Nanobody design against a histidine phosphotransferase

Target, a histidine phosphotransferase from Betaproteobacteria: MPHRSSKFKHFSPKAMLEDLMDSPEVVQNVLTYFISWQDDVAKELLSAADPADTLRLQRIAHSLRGTLAQLHADTGAQLASALELTCKQAATVPPSLPNDLHAELVAVANEANLYLQASKH

Starting nanobody, numbered sequentially along the chain: QVQLQESGGGLVQPGGSLRLSCAASGSIKGMFEMGWYRQAPGKQREQVATINNDGKTTYADSVKGRFTISRDNAKNTVYLQMNSLKPEDTAVYYCNALAEYDKWSFAFSWGQGTQVTVSS

Here is the predicted structure of the unmutated complex.
């Protein structure tokens, strides 16, 4: 029994399975790529946040929102959307916004690892 | 976003061959992984073959030695050469791709599928 979807708070493997035609191998491949890819993106996010590079933050946030939506990582997608909007409309970007998004990316990656480990058993 | 278009399916006699192609389009920086899956009537979709950006391949046991996956990175295209076809290979064949738009985003996509029918 590979999963208990109620254990995952930061993304939804159940919703990914439904979107990916109930193909567990495809979900596993996407999560494997996400984990490797996410580490570099998280570093880029922090680099763009201090000193704040608003255009770069906007581009990162826009792209992350779409990617996190594919994982059904709703909290992360909402944080990315808020960051993108703030970059478009505000004179300054509060440091908490990219920092919260960074922490959420790490949390999603940690849960993706747990899911992959559970799928092997 | 990445759009995938399969081609090369059809009706073939047992022991025959087909070559499937899947072309990816859109703003693509790179194709991390591409693959072929198939779905027979009343069955779950199953992995047939995959190829990653290093050229490492995997194959289902049922197709090893008969099918060969390859890719042409200049055309963003993946191929499946299917030899020694059997009636059990009858299915809709789907390609998929995990593609990078830019350094901050990727997309996973399915094609629409192409029918392969192996029948005498």
């Amino acid at each position: 029994m590979p999963h208990r979807s109620s254990k995952f708070k930061h993304f939804s493997p159940k919703a990914m399975l439904e979107d990916l035609m109930d193909s567990p191998e495809v979900v596993q491949n996407v999560l494997t790529y996400f984990i490797s890819w996410q580490d570099d993106v998280a570093k880029e996010l922090l680099s763009a946040a201090d000193p704040a590079d608003t255009l770069r933050l906007q581009r990162i946030a826009h792209s992350l929102r779409g990617t996190l939506a594919q994982l059904h990582a709703d909290t992360g997608a909402q944080l990315a959307s808020a960051l993108e909007l703030t970059c478009k409309q505000a004179a300054t970007v509060p440091p908490s916004l990219p920092n919260d998004l960074h922490a959420e990316l790490v949390a999603v990656a940690n849960e993706a690892n747990l899911y992959l480990q559970a799928s092997k058993h | 976003q990445v759009q995938l278009q399969e081609s090369g399916g059809g009706l073939v006699q047992p022991g025959g061959s087909l070559r499937l192609s899947c072309a990816a389009s859109g703003s693509i920086k790179g194709m991390f992984e591409m693959g072929w899956y198939r779905q027979a009537p009343g069955k779950q979709r199953e992995q047939v073959a995959t190829i990653n950006n290093d050229g490492k391949t995997t194959y289902a046991d049922s197709v090893k030695g008969r099918f060969t996956i390859s890719r042409d990175n200049a055309k963003n295209t993946v191929y499946l050469q299917m030899n020694s076809l059997k009636p059990e290979d009858t299915a809709v064949y789907y390609c998929n791709a995990l593609a990078e738009y830019d350094k901050w985003s990727f997309a996973f996509s399915w094609g629409q599928g192409t029918q392969v029918t192996v029948s005498s």

All structures and binding effects here were predicted from computer models of the interface; none was measured.

Candidate 1. Introducing W104V in the binder's CDR3 loop gave a decline in predicted binding. Trp104 had rested against target Val41, Arg59 and Ile60, whereas the valine variant could not be placed reliably. Valine is hydrophobic but probably too small to cover the same surface. The starting sequence remained the working design.

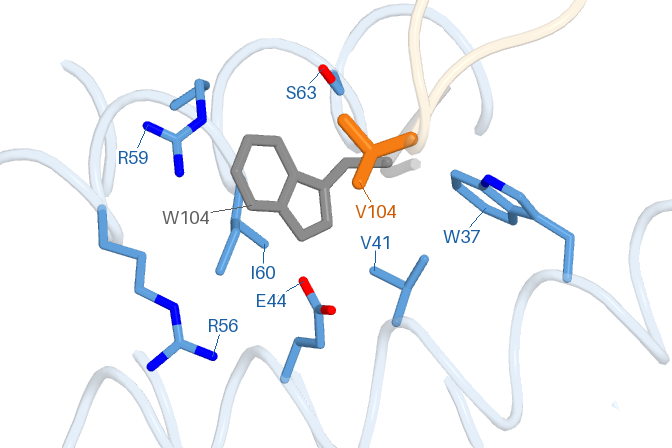
W104V beside target Val41, Arg59 and Ile60, with the old side chain in gray, the new one in orange and target residues in blue. Dashes in these pictures mark polar contacts in a single prediction; the discussion ignores those that don't recur across predictions.

Candidate 2. In the models, F32Y/S105P appeared to compromise binding severely. Binder Phe32, in CDR1, had lain against target Tyr33, and binder Ser105 against target Ser63. No dependable bound structure emerged. Proline may have distorted CDR3, but its effect could not be separated from that of the added hydroxyl at position 32. Both changes were dropped.

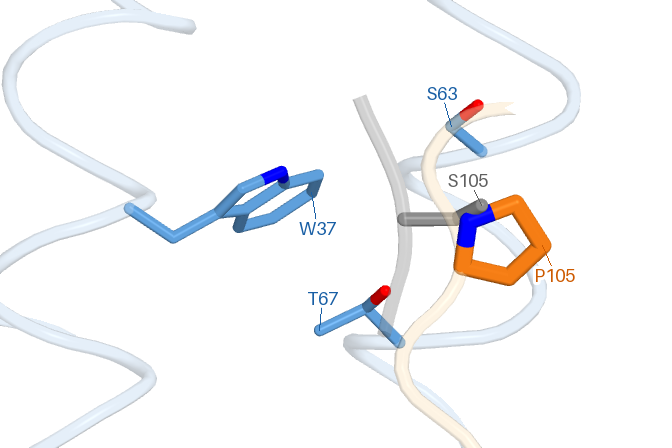
S105P with target Trp37, Ser63 and Thr67.

Candidate 3. The W104D variant's predicted affinity sank far below that of the working design. Its placement was uncertain, but a short, charged aspartate would plausibly suit target Val41 and Ile60 even less than valine had. The binder kept Trp104.

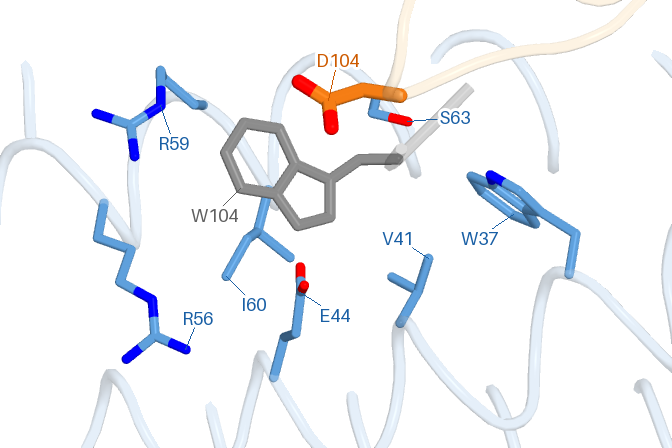
W104D with target Val41, Glu44, Arg59 and Ile60.

Candidate 4. For E33Q/E100D, the computed effect on binding was about neutral. Binder Gln33 kept the hydrogen bond that Glu33 had made to target Asn29, though not the packing, which suggested that this bond needed no charge. Binder residue 100 only grazed target Tyr33 in either form. The backbone hydrogen bond from binder Lys103 to target Trp37 disappeared. Neither change was adopted.

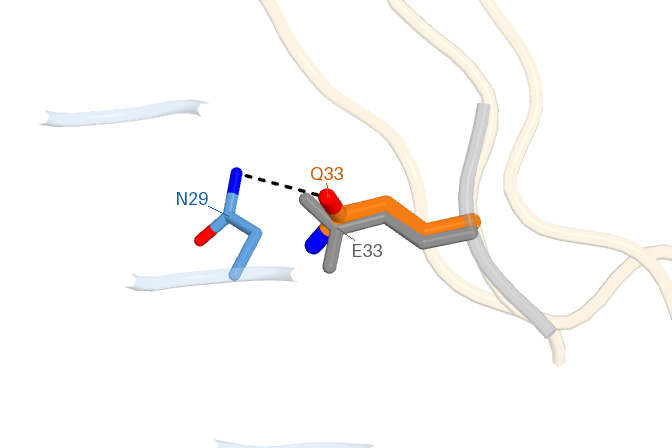
E33Q with target Asn29.

Candidate 5. Introducing F106G/F108L lowered predicted binding. Binder Phe106 had sat among target Val30, Tyr33, Phe34, Trp37 and Thr67, and binder Phe108 against target Leu20, Val26 and Val30, each with a backbone hydrogen bond to target Gln70. The variant gave no trustworthy complex. Losing the well-surrounded ring at 106 was a plausible cause, although the changes were not tested apart. Both were discarded.

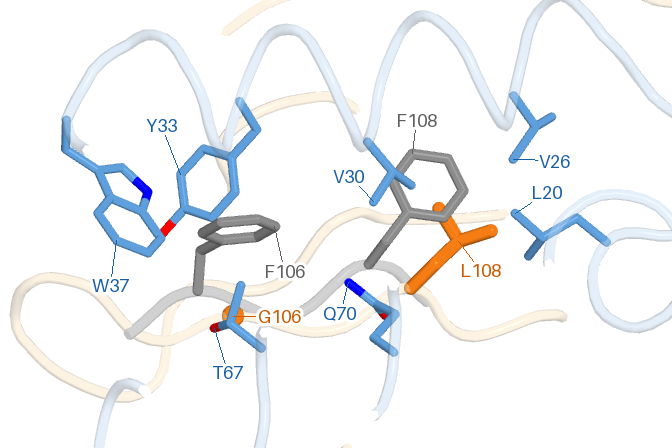
F106G/F108L with target Leu20, Val26, Val30, Tyr33, Trp37 and Gln70.

Candidate 6. By the calculations, S105L appeared to boost binding. Serine had contacted target Ser63, and leucine reached target Gly66 as well. Glycine leaves an open patch on a helix, which a larger nonpolar side chain may cover well. The neighbors shifted too. Binder Trp104 left target Arg59 for Trp37 and Glu44, while binder Lys103 moved its backbone hydrogen bond from target Trp37 to Ser63 and lost its salt bridge to Glu44. S105L entered the working design.

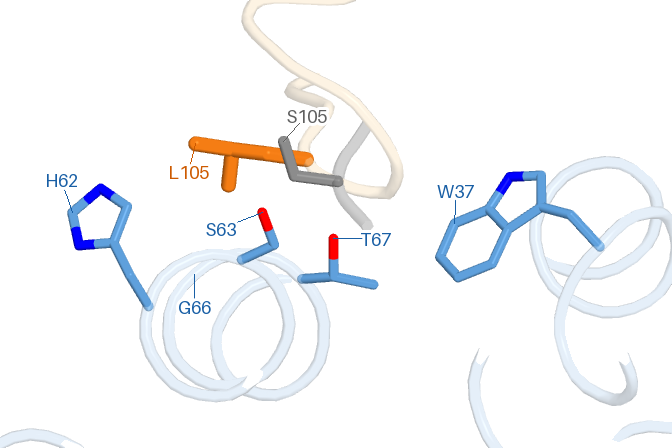
S105L with target Ser63, Gly66 and Thr67.

Candidate 7. The W104Y variant's modelled affinity fell below that of the new working design. Tyrosine retained the packing against target Val41, Glu44 and Ile60 and the backbone hydrogen bond to Thr67. It added a hydrogen bond to target Glu44 but no longer lay against Trp37. Nearby, binder Asp102 gained a hydrogen bond to target Ser63, and binder Lys103 returned its backbone bond to target Trp37. The new polar contacts apparently did not make up for the smaller ring, and the change was dropped.

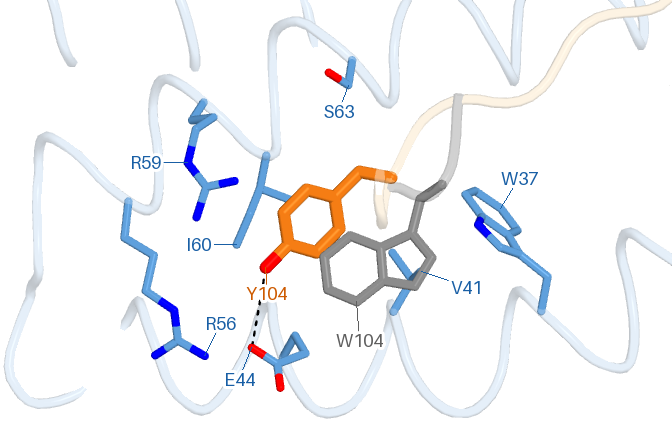
W104Y with target Trp37, Val41, Glu44 and Ile60.

Candidate 8. For L98I/D102I, the predicted effect on binding was favorable. Binder Leu98 had met only target Tyr33, whereas Ile98 also reached Asn29 and Val30. Binder residue 102 stayed peripheral, brushing target Ser63 before and both His62 and Ser63 afterward. Binder Gln47 picked up target Glu25, and binder Phe106 gained packing and a backbone hydrogen bond with target Gln70, while contacts with target Ile60 and Phe34 were lost. The broader packing at 98 may have helped, but neither change could be credited alone. Both were carried forward.

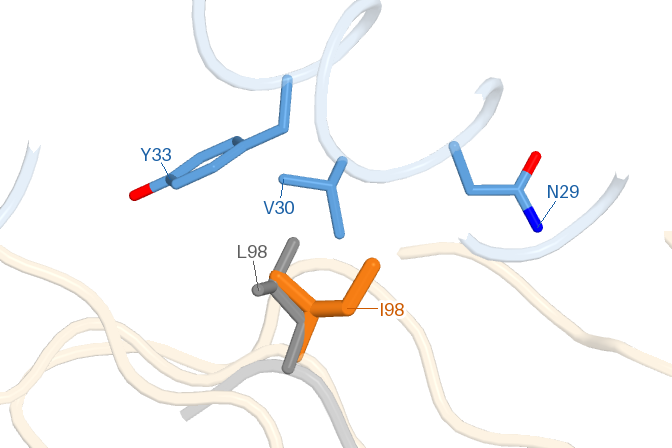
L98I with target Asn29, Val30 and Tyr33.

Candidate 9. Introducing F106S brought a steep decline in predicted binding. The phenyl ring had contacted target Val30, Tyr33, Thr67 and Gln70, and with serine the models settled on no clear arrangement. A small polar side chain probably left this largely nonpolar site unfilled. The binder kept Phe106.

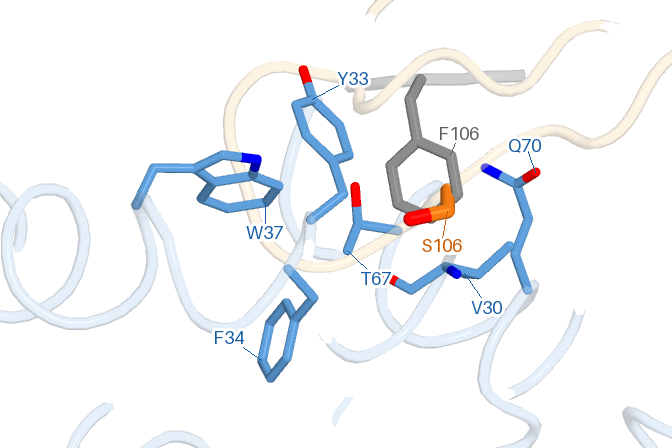
F106S, laid onto the earlier design's pose, with target Val30, Tyr33, Thr67 and Gln70.

Candidate 10. In the models, I102G appeared to weaken binding greatly. Binder Ile102 had only skimmed target His62 and Ser63, and glycine made no lasting contact. Binder Trp104 regained target Ile60 but lost its packing with Trp37 and its backbone bond to Thr67, while binder Glu33 shifted its packing from target Asn29 to Tyr33. Flexible glycine may have loosened the loop that presented Trp104. The change was rejected.

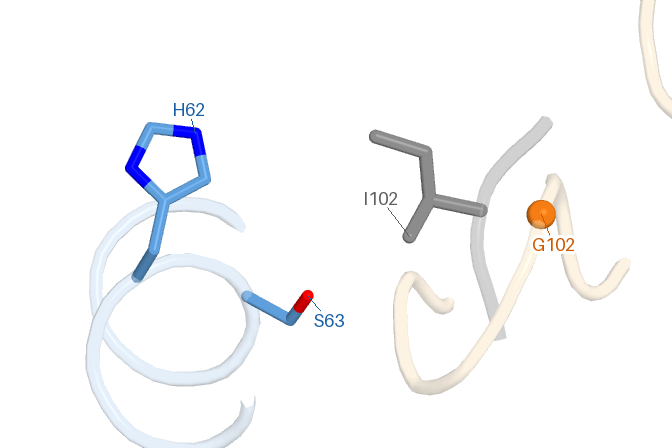
I102G with target His62 and Ser63.

Candidate 11. The F106W variant's expected affinity dropped below that of the working design. Tryptophan met the same target residues, Val30, Tyr33, Thr67 and Gln70, and kept the backbone hydrogen bond, so the contacts did not explain the loss. The bulkier ring may have fitted less comfortably. Phenylalanine stayed.

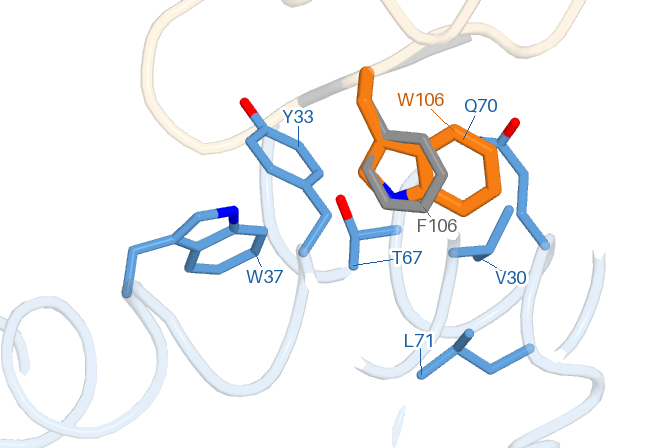
F106W with target Val30, Tyr33, Thr67 and Gln70.

Candidate 12. For F108V, the computed effect on binding was strongly favorable. In the working design, binder Phe108 lay against only target Leu20, and valine did likewise, leaving the gain unexplained by contacts. A compact, beta-branched residue may have eased crowding or steadied this end of CDR3. F108V joined the working design.

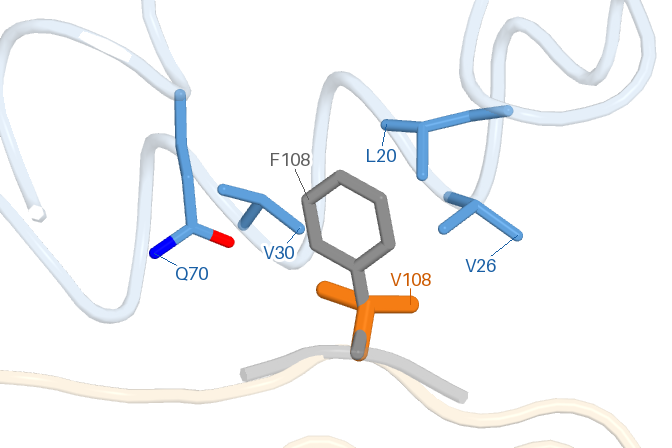
F108V with target Leu20, Val26, Val30 and Gln70.

Candidate 13. Introducing F106M reduced predicted binding. Methionine kept target Val30 and the backbone bond to Gln70, and added contact with Phe34 and a backbone bond to Thr67. However, it gave up the ring's packing against target Tyr33, Trp37, Thr67 and Gln70. A flexible chain seemed a poorer match than a flat ring for this aromatic-lined site, and the change was not kept.

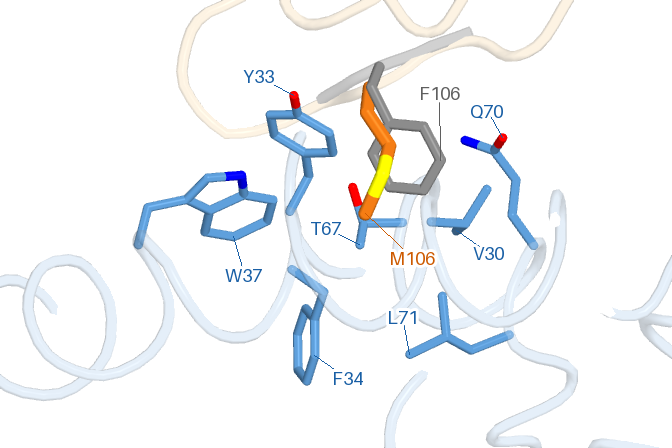
F106M with target Val30, Tyr33, Phe34, Trp37 and Thr67.

Candidate 14. By the calculations, N96F appeared to compromise binding badly. Binder Asn96, at the base of CDR3, had made only glancing contact with target Val26, and phenylalanine found no consistent partner. Binder framework residues Tyr37 and Gln47 lost their hydrogen bonds to target Asn29, suggesting that the added bulk disturbed its neighbors. Asparagine was retained.

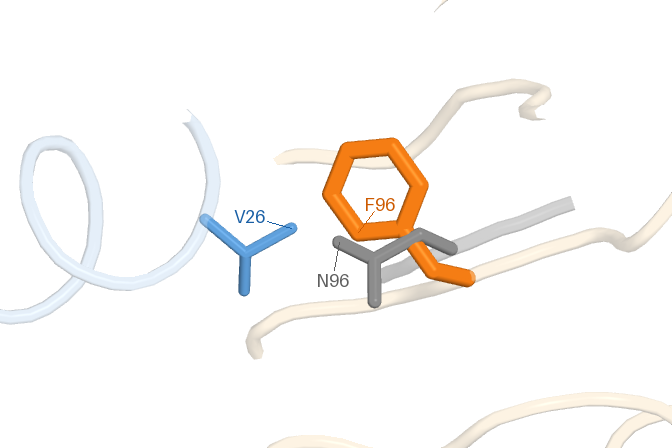
N96F with target Val26.

Candidate 15. The W104Y/L105V variant's predicted affinity sank far below that of the working design. Binder Tyr104 preserved tryptophan's contacts with target Trp37, Val41, Glu44 and Thr67, but binder Val105 reached only target Ser63 and lost Gly66. Binder Phe106 parted from target Trp37, although binder Lys103 recovered its salt bridge to target Glu44. W104Y had been unfavorable alone in an earlier design, and the shorter side chain at 105 may have added to the loss. Neither change was kept.

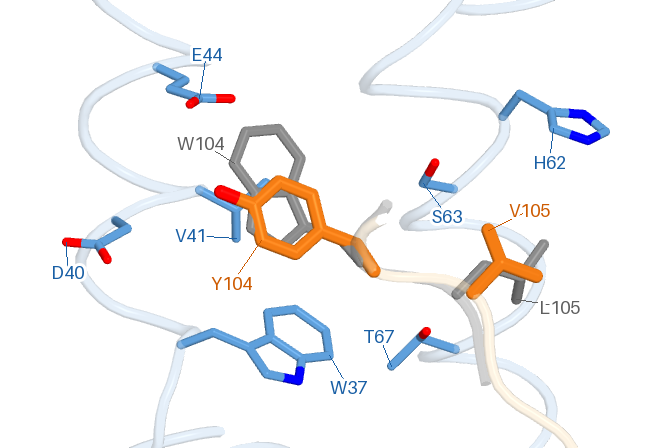
W104Y/L105V with target Trp37, Val41, Glu44, Ser63 and Thr67.

The best design was candidate 12, carrying L98I/D102I/S105L/F108V. Its interface was modelled with confidence, and it was predicted to bind far better than the starting nanobody.

Final sequence: QVQLQESGGGLVQPGGSLRLSCAASGSIKGMFEMGWYRQAPGKQREQVATINNDGKTTYADSVKGRFTISRDNAKNTVYLQMNSLKPEDTAVYYCNAIAEYIKWLFAVSWGQGTQVTVSS

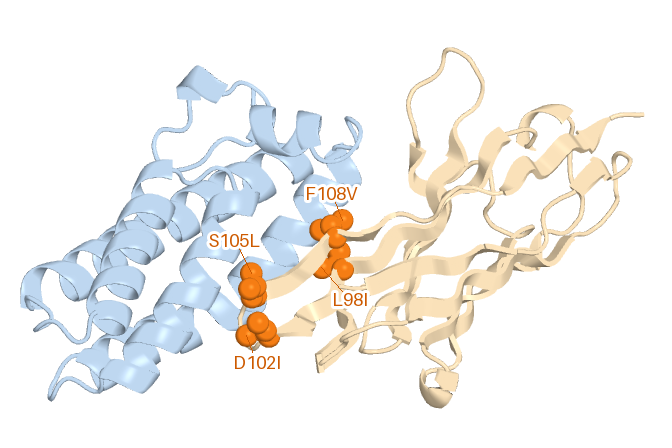
The whole final complex, with the target in pale blue, the binder in pale orange and the side chains that differ from the start as orange spheres.

Against this target, the predictions favored a largely hydrophobic CDR3 anchored by Trp104, on target Trp37, Val41 and Glu44, and by Phe106, among target Val30, Tyr33, Trp37, Thr67 and Gln70. They preferred leucine at 105, long enough to reach target Gly66, and a compact valine at 108 beside target Leu20. Isoleucines at 98 and 102 were favored as a pair. Around this core, binder Glu33, Tyr37 and Gln47 supplied hydrogen bonds to target Asn29, binder Phe32 met target Tyr33, and binder Arg45 and Trp110 covered target Met21, though none of these was varied alone.

The predictions disfavored smaller or charged residues at binder position 104, smaller, more flexible or bulkier replacements at 106, glycine at 102 and a large ring at 96. At the two anchors, close fit appeared to matter more than extra hydrogen bonds.